Sequential mutation of a nanobody against a thioesterase domain-containing protein from Halomonas

The target was the thioesterase domain-containing protein from Halomonas, and the binder was a nanobody; each chain is numbered sequentially.

Target sequence: MSNPFIELVGAELVEQLPGQCLWRLDRRECHGNPHGSLHGGVISTLLDVACAYSGAIPLVPLKAVEANQRPATLSLTLQFLAKAKGNSFVAKGRRTGGGKRIFFAEAQLFSDDGTLVAMAMGSFCMQQADGLHATGEPANFDSI

Starting nanobody: EVQLVESGGGLVQAGGSLRLSCVASGINIEKTMMAWYRQPPGNERDWVATIIGDRLKYADSVKGRFTVSRDNAKNTLYLQMNSLEPEDTATYYCWDAFSDIWGQGTLVTVSS

Everything said here about structure or binding comes from a structure prediction model, and none of it was measured in a laboratory.

The first mutant carried F98Y, in CDR3. Predicted binding was weaker than for the starting nanobody, which therefore remained the working design. F98 had lain against the target's E15, L17, Q20, C21 and L22. Y98 kept most of these neighbors and added a hydrogen bond to Q20, but it lost the contact with E15. The extra hydroxyl was perhaps poorly suited to a largely nonpolar patch, and the new hydrogen bond did not make up for it.

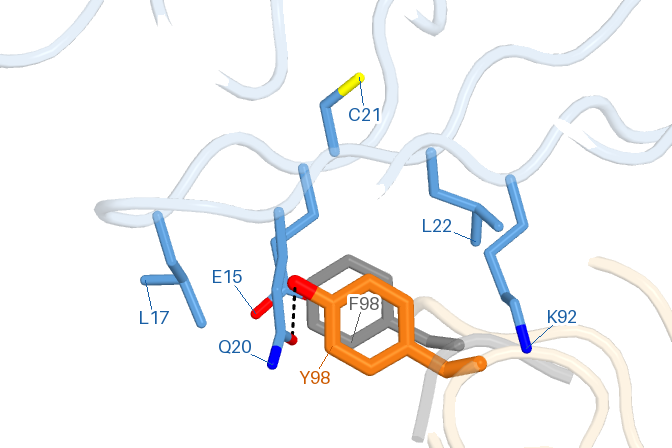
Close-up of F98Y with target residues E15, L17, Q20, C21, L22 and K92; the old side chain is gray, the new one orange and the target blue. The close-ups each come from a single predicted structure, whose polar contacts are dashed; the description keeps to bonds found in a majority of the models.

The next mutant combined T50I in CDR2 with A97V in CDR3. Together they were computed to be strongly unfavorable, and the working design stood. The side chain of T50 had hydrogen-bonded to the backbone of the target's D112 and rested against that residue, whereas A97 had only a marginal contact with K92. The model placed the mutant without confidence, so no new contacts can be read. Isoleucine cannot form the hydrogen bond that threonine made, which may have contributed, but the pair does not separate the two effects.

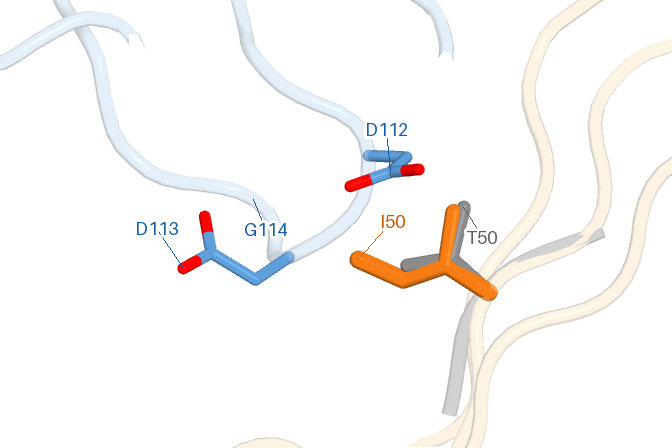
Close-up of T50I with target residues D112, D113 and G114.

K31R, in CDR1, was tested alone. Predicted binding was essentially unchanged, and K31 was retained. The lysine had sat loosely near the target's V14, E15 and L22. The arginine gained a salt bridge with E15, a hydrogen bond to the backbone of V14 and contact with V14's side. Both residues are positively charged, which probably suits the acidic E15 in either case; the additional contacts brought no computed benefit.

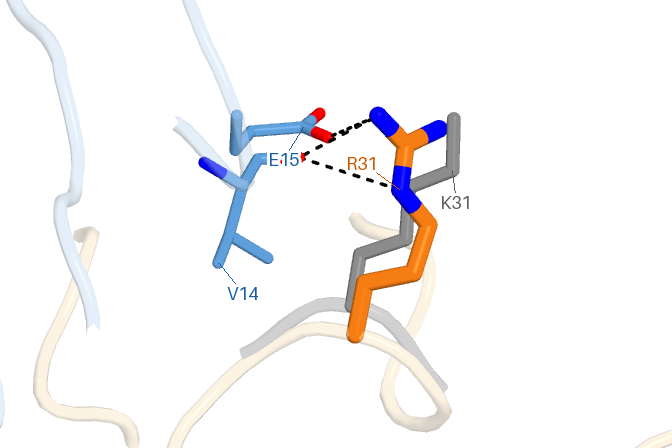
Close-up of K31R with target residues V14 and E15.

F98L returned to the CDR3 position already tested with tyrosine. It was computed to be favorable, and L98 entered the working design. Leucine touched only Q20 and L22, fewer target residues than phenylalanine had, and R55 in CDR2 no longer lay against D26. The contact list therefore does not explain the gain. A smaller side chain that is still hydrophobic may simply have fitted this patch better.

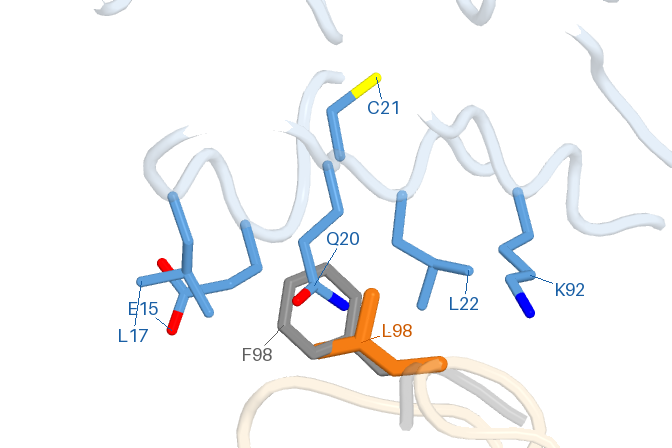
Close-up of F98L with target residues E15, L17, Q20, C21, L22 and K92.

A double mutant then joined D54E in CDR2 to L98I in CDR3. Predicted binding was much weaker, and neither mutation was kept. D54 had been near the target's R24 without a firm contact, and E54 found no stable partner. I98 met E15 and L22 in place of Q20 and L22, while the backbone of A97 gained a hydrogen bond to K92. These modest shifts do not account for so large a loss, nor do they show which mutation caused it.

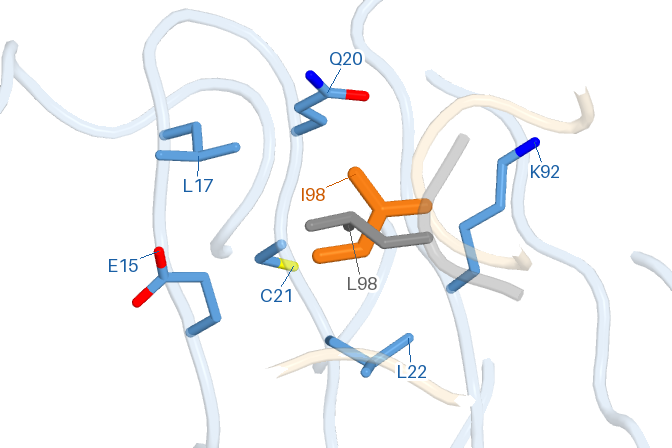
Close-up of L98I with target residues E15, L17, Q20, C21, L22 and K92.

I52W in CDR2 was paired with W95L in CDR3. The combination was computed to be highly unfavorable, leaving the working design as it was. I52 had packed against the target's R24 and V90, and W95 against F110. With both changed, the predicted pose was no longer reliable. The pair exchanged a medium side chain for a bulky one and a large aromatic for a smaller aliphatic one, so either site could have been responsible.

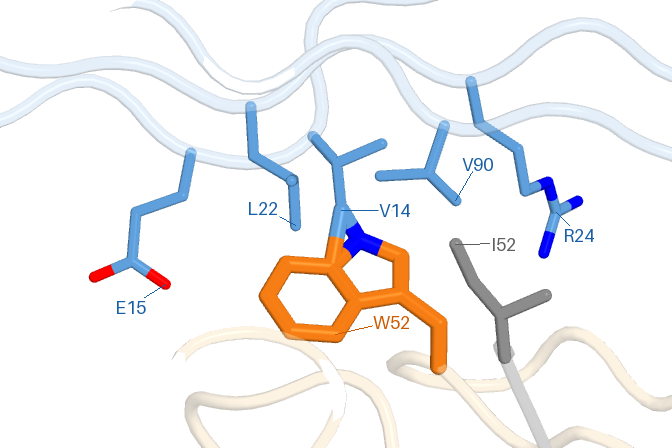
Close-up of I52W with target residues V14, E15, L22, R24 and V90.

T50Y placed a tyrosine at the CDR2 position that faced D112. Predicted binding fell sharply, and T50 stayed. The threonine's hydrogen bond to the backbone of D112 was lost along with any confident placement of the nanobody. Tyrosine also carries a hydroxyl, so its much greater size is the likelier difficulty. Because this was a single mutation, the loss can be assigned to position 50.

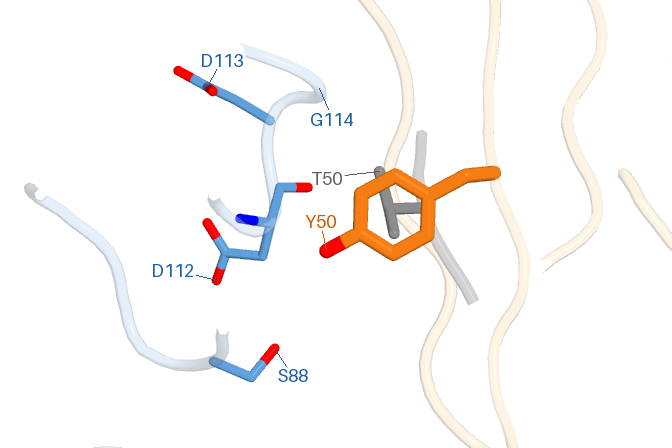
Close-up of T50Y with target residues S88, D112, D113 and G114.

Two neighboring CDR2 mutations followed, T50Q and G53Y. The pair was computed to be strongly unfavorable, and the working design did not change. T50 again gave up its bond to the backbone of D112, and G53, previously only near R24, became a large aromatic residue. No dependable pose emerged. Glutamine is polar but longer than threonine, so size may have mattered here too, though G53Y could equally have contributed.

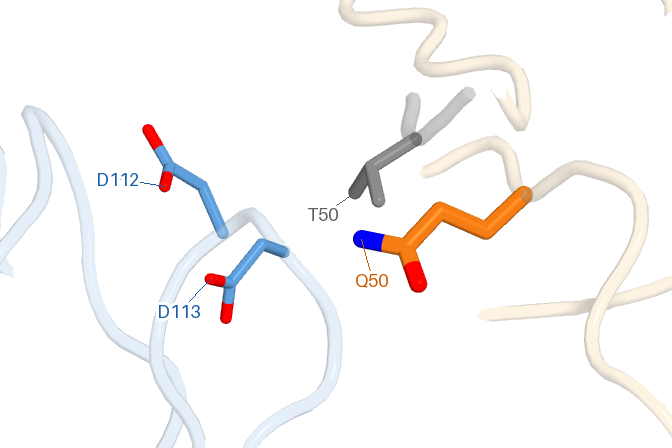
Close-up of T50Q with target residues D112 and D113.

The following mutant enlarged two hydrophobic side chains, I52F in CDR2 and L98W in CDR3. Predicted binding was about the same, and the working design was left alone. F52 held the same target neighbors as I52, R24 and V90. W98 spread over E15, L17, Q20, C21 and L22, and K31 formed a salt bridge with E15, but K57 lost its salt bridge with D112. The broader hydrophobic contact may have been offset by that lost charge pairing.

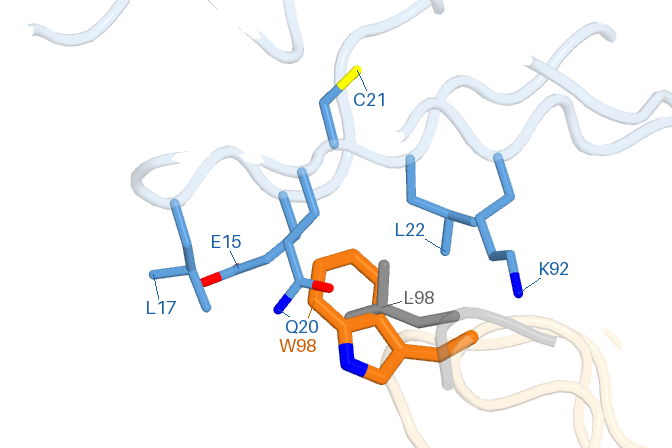
Close-up of L98W with target residues E15, L17, Q20, C21, L22 and K92.

I52R put a positive charge at the center of CDR2. It was computed to be very unfavorable, and I52 was kept. The isoleucine had lain against V90 and the side of R24; the mutant had no trustworthy pose. An arginine here would probably be repelled by the target's own R24 and would bury its charge beside the nonpolar V90.

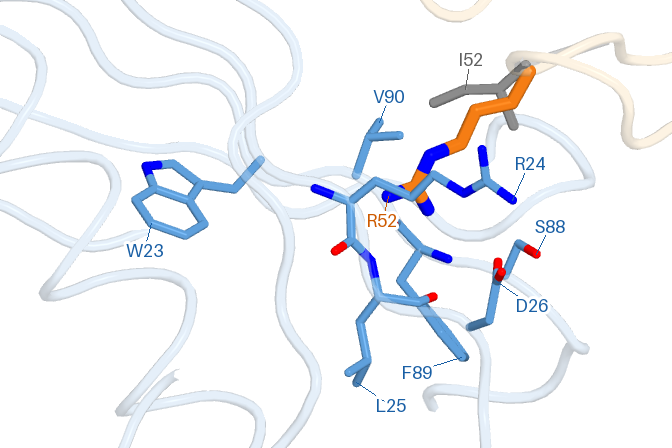
Close-up of I52R, laid onto the earlier design's pose, with target residues W23, R24, L25, D26, S88, F89 and V90.

T50S and R55K, both in CDR2, were introduced together. Predicted binding was stronger, and both entered the working design. S50 kept the side-chain hydrogen bond to the backbone of D112 while no longer packing against that residue. R55 lost its salt bridge with D26, and K55 instead lay near the like-charged R24. On contacts alone that second change looks costly, so the gain is unexplained and cannot be credited to either mutation.

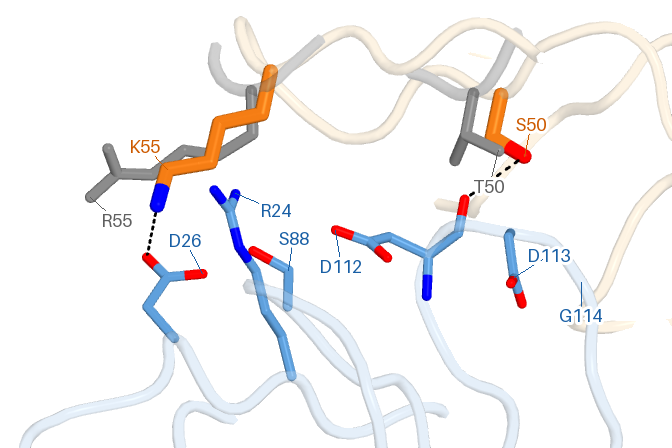
Close-up of T50S and R55K with target residues R24, D26, S88, D112, D113 and G114.

The next double mutant held T32L in CDR1 and L98P in CDR3. It was computed to be far less favorable, and neither mutation was adopted. T32 had been only loosely near V14 and L22, whereas L98 now covered E15, Q20, C21 and L22. No confident arrangement survived. Proline is rigid and may have disturbed the loop, although the role of T32L was not isolated.

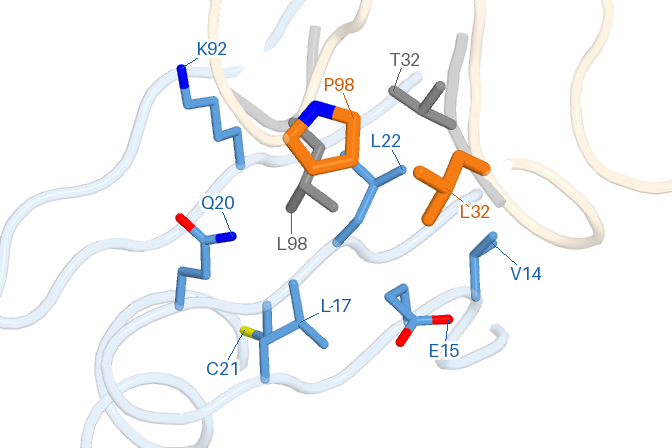
Close-up of T32L and L98P with target residues V14, E15, L17, Q20, C21, L22 and K92.

L98A trimmed the same CDR3 side chain. Predicted binding was much weaker, and L98 remained. Its contacts with E15, Q20, C21 and L22 disappeared together with the confident pose. Alanine is probably too small to cover this patch, and as a single mutation it ties the loss directly to position 98.

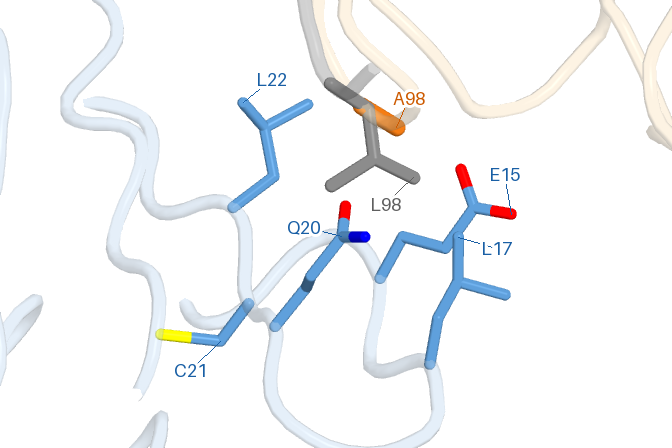
Close-up of L98A with target residues E15, L17, Q20, C21 and L22.

M33F in CDR1 was combined with S50A in CDR2. The pair was computed to be strongly unfavorable, and the working design was unchanged. M33 had packed against V90, and S50 had supplied the hydrogen bond to the backbone of D112. Alanine has no hydroxyl with which to make that bond, a plausible part of the loss, but M33F may have shared in it.

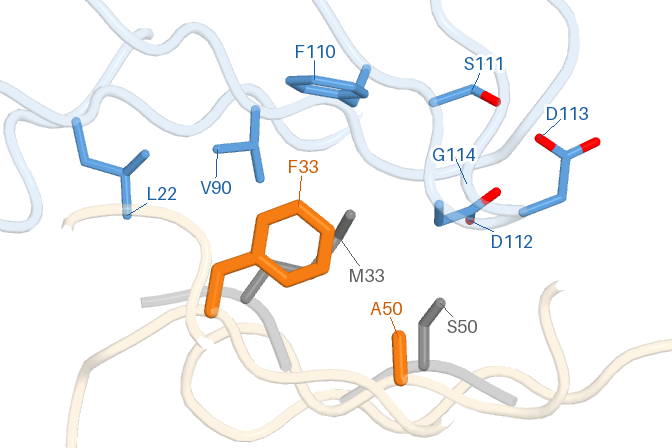
Close-up of M33F and S50A with target residues L22, V90, F110, S111, D112, D113 and G114.

M33S in CDR1 and W95V in CDR3 were then tested together. Predicted binding dropped steeply, and both original residues stayed. M33 had covered V90 and W95 had covered F110, two hydrophobic target residues. Serine is small and polar, and valine is much smaller than tryptophan, so the pair probably gave up too much nonpolar surface.

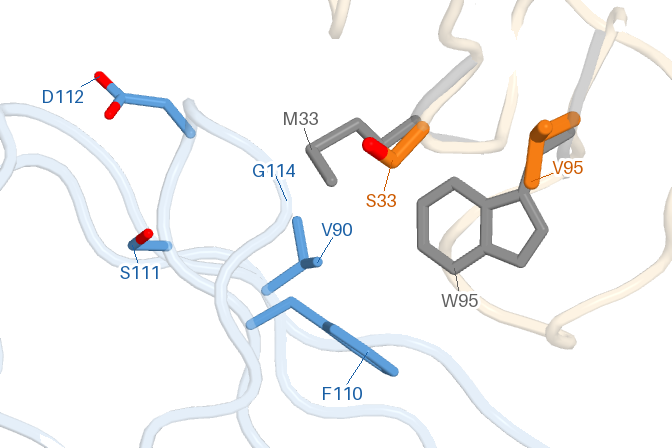
Close-up of M33S and W95V, laid onto the earlier design's pose, with target residues V90, F110, S111, D112 and G114.

S50H and K55Q altered the two CDR2 positions that had last changed in the working design. Together they were computed to be highly unfavorable, and S50 and K55 were retained. The serine's bond to the backbone of D112 was no longer seen in any reliable pose. Histidine is considerably bulkier than serine, which may have been the problem; what K55Q did on its own is unknown.

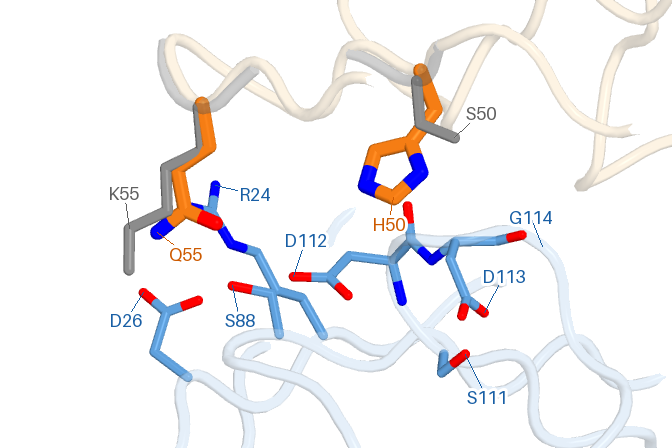
Close-up of S50H and K55Q, laid onto the earlier design's pose, with target residues R24, D26, S88, S111, D112, D113 and G114.

A97V, seen earlier beside T50I, was now made alone in CDR3. It was computed to be favorable, and V97 joined the working design. A97 had scarcely met L22, V90 and K92. V97 packed against F110, and its backbone hydrogen-bonded to K92, while L98 gave up Q20, C21 and L22 and kept E15. The larger nonpolar side chain probably paired well with the aromatic F110.

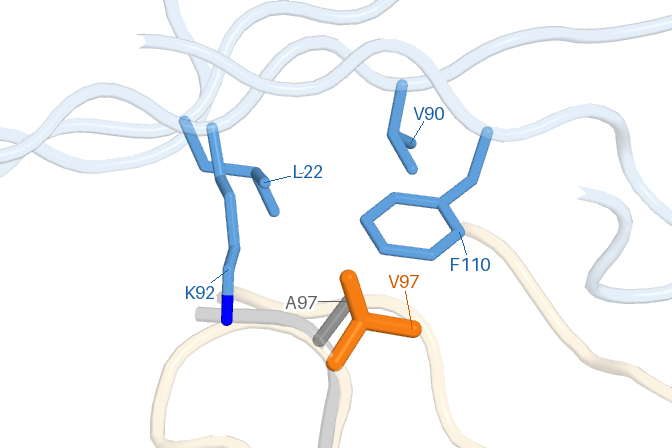
Close-up of A97V with target residues L22, V90, K92 and F110.

L98W was next made by itself, with V97 in place. Predicted binding was weaker, and L98 was kept. W98 regained Q20, C21 and L22 alongside E15, and its backbone hydrogen-bonded to K92. However, K31 lost its contact with E15, and D54 lost a salt bridge with R24. Losing that charge pairing may have outweighed the wider contact.

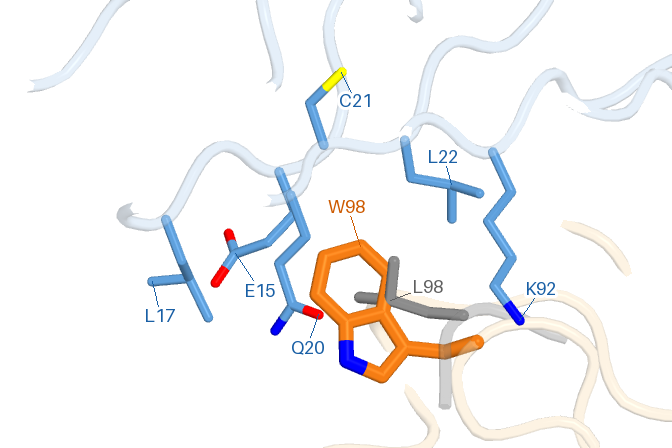
Close-up of L98W with target residues E15, L17, Q20, C21, L22 and K92.

The best design was therefore the nanobody carrying T50S, R55K, A97V and F98L, whose predicted binding was far stronger than that of the starting nanobody.

Final nanobody: EVQLVESGGGLVQAGGSLRLSCVASGINIEKTMMAWYRQPPGNERDWVASIIGDKLKYADSVKGRFTVSRDNAKNTLYLQMNSLEPEDTATYYCWDVLSDIWGQGTLVTVSS

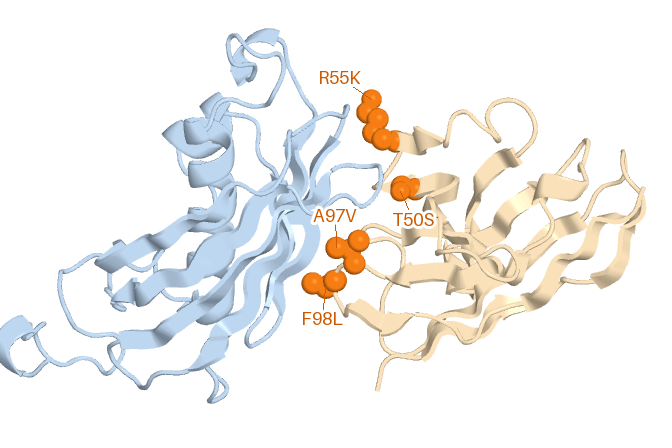
The whole final complex, with the target pale blue, the nanobody pale orange and the side chains that differ from the start shown as orange spheres.

Taken together, the predictions favor a binder that meets this target with a nonpolar center and polar or charged contacts around it. Position 50 needs a small side chain with a hydroxyl that can reach the backbone of D112: threonine and serine served, whereas tyrosine alone failed, as did every pair containing isoleucine, glutamine, histidine or alanine. Position 52 should be uncharged and hydrophobic against V90 and R24; phenylalanine was tolerated in a pair, but arginine was not. At position 98, leucine was favored over phenylalanine, alanine was too small, and tyrosine and tryptophan gave no gain. Valine at 97 suited F110. M33 and W95 are best left as nonpolar cover for V90 and F110, though their replacements were tested only in pairs. Around this center, a positive residue at 31 suits E15, D54 can pair with R24, and K57 can pair with D112. Lysine at 55 is less certain, since its benefit was never separated from that of S50. What the predictions advise against is bulk at 50, positive charge at 52, and judging a mutation by the number of residues it touches.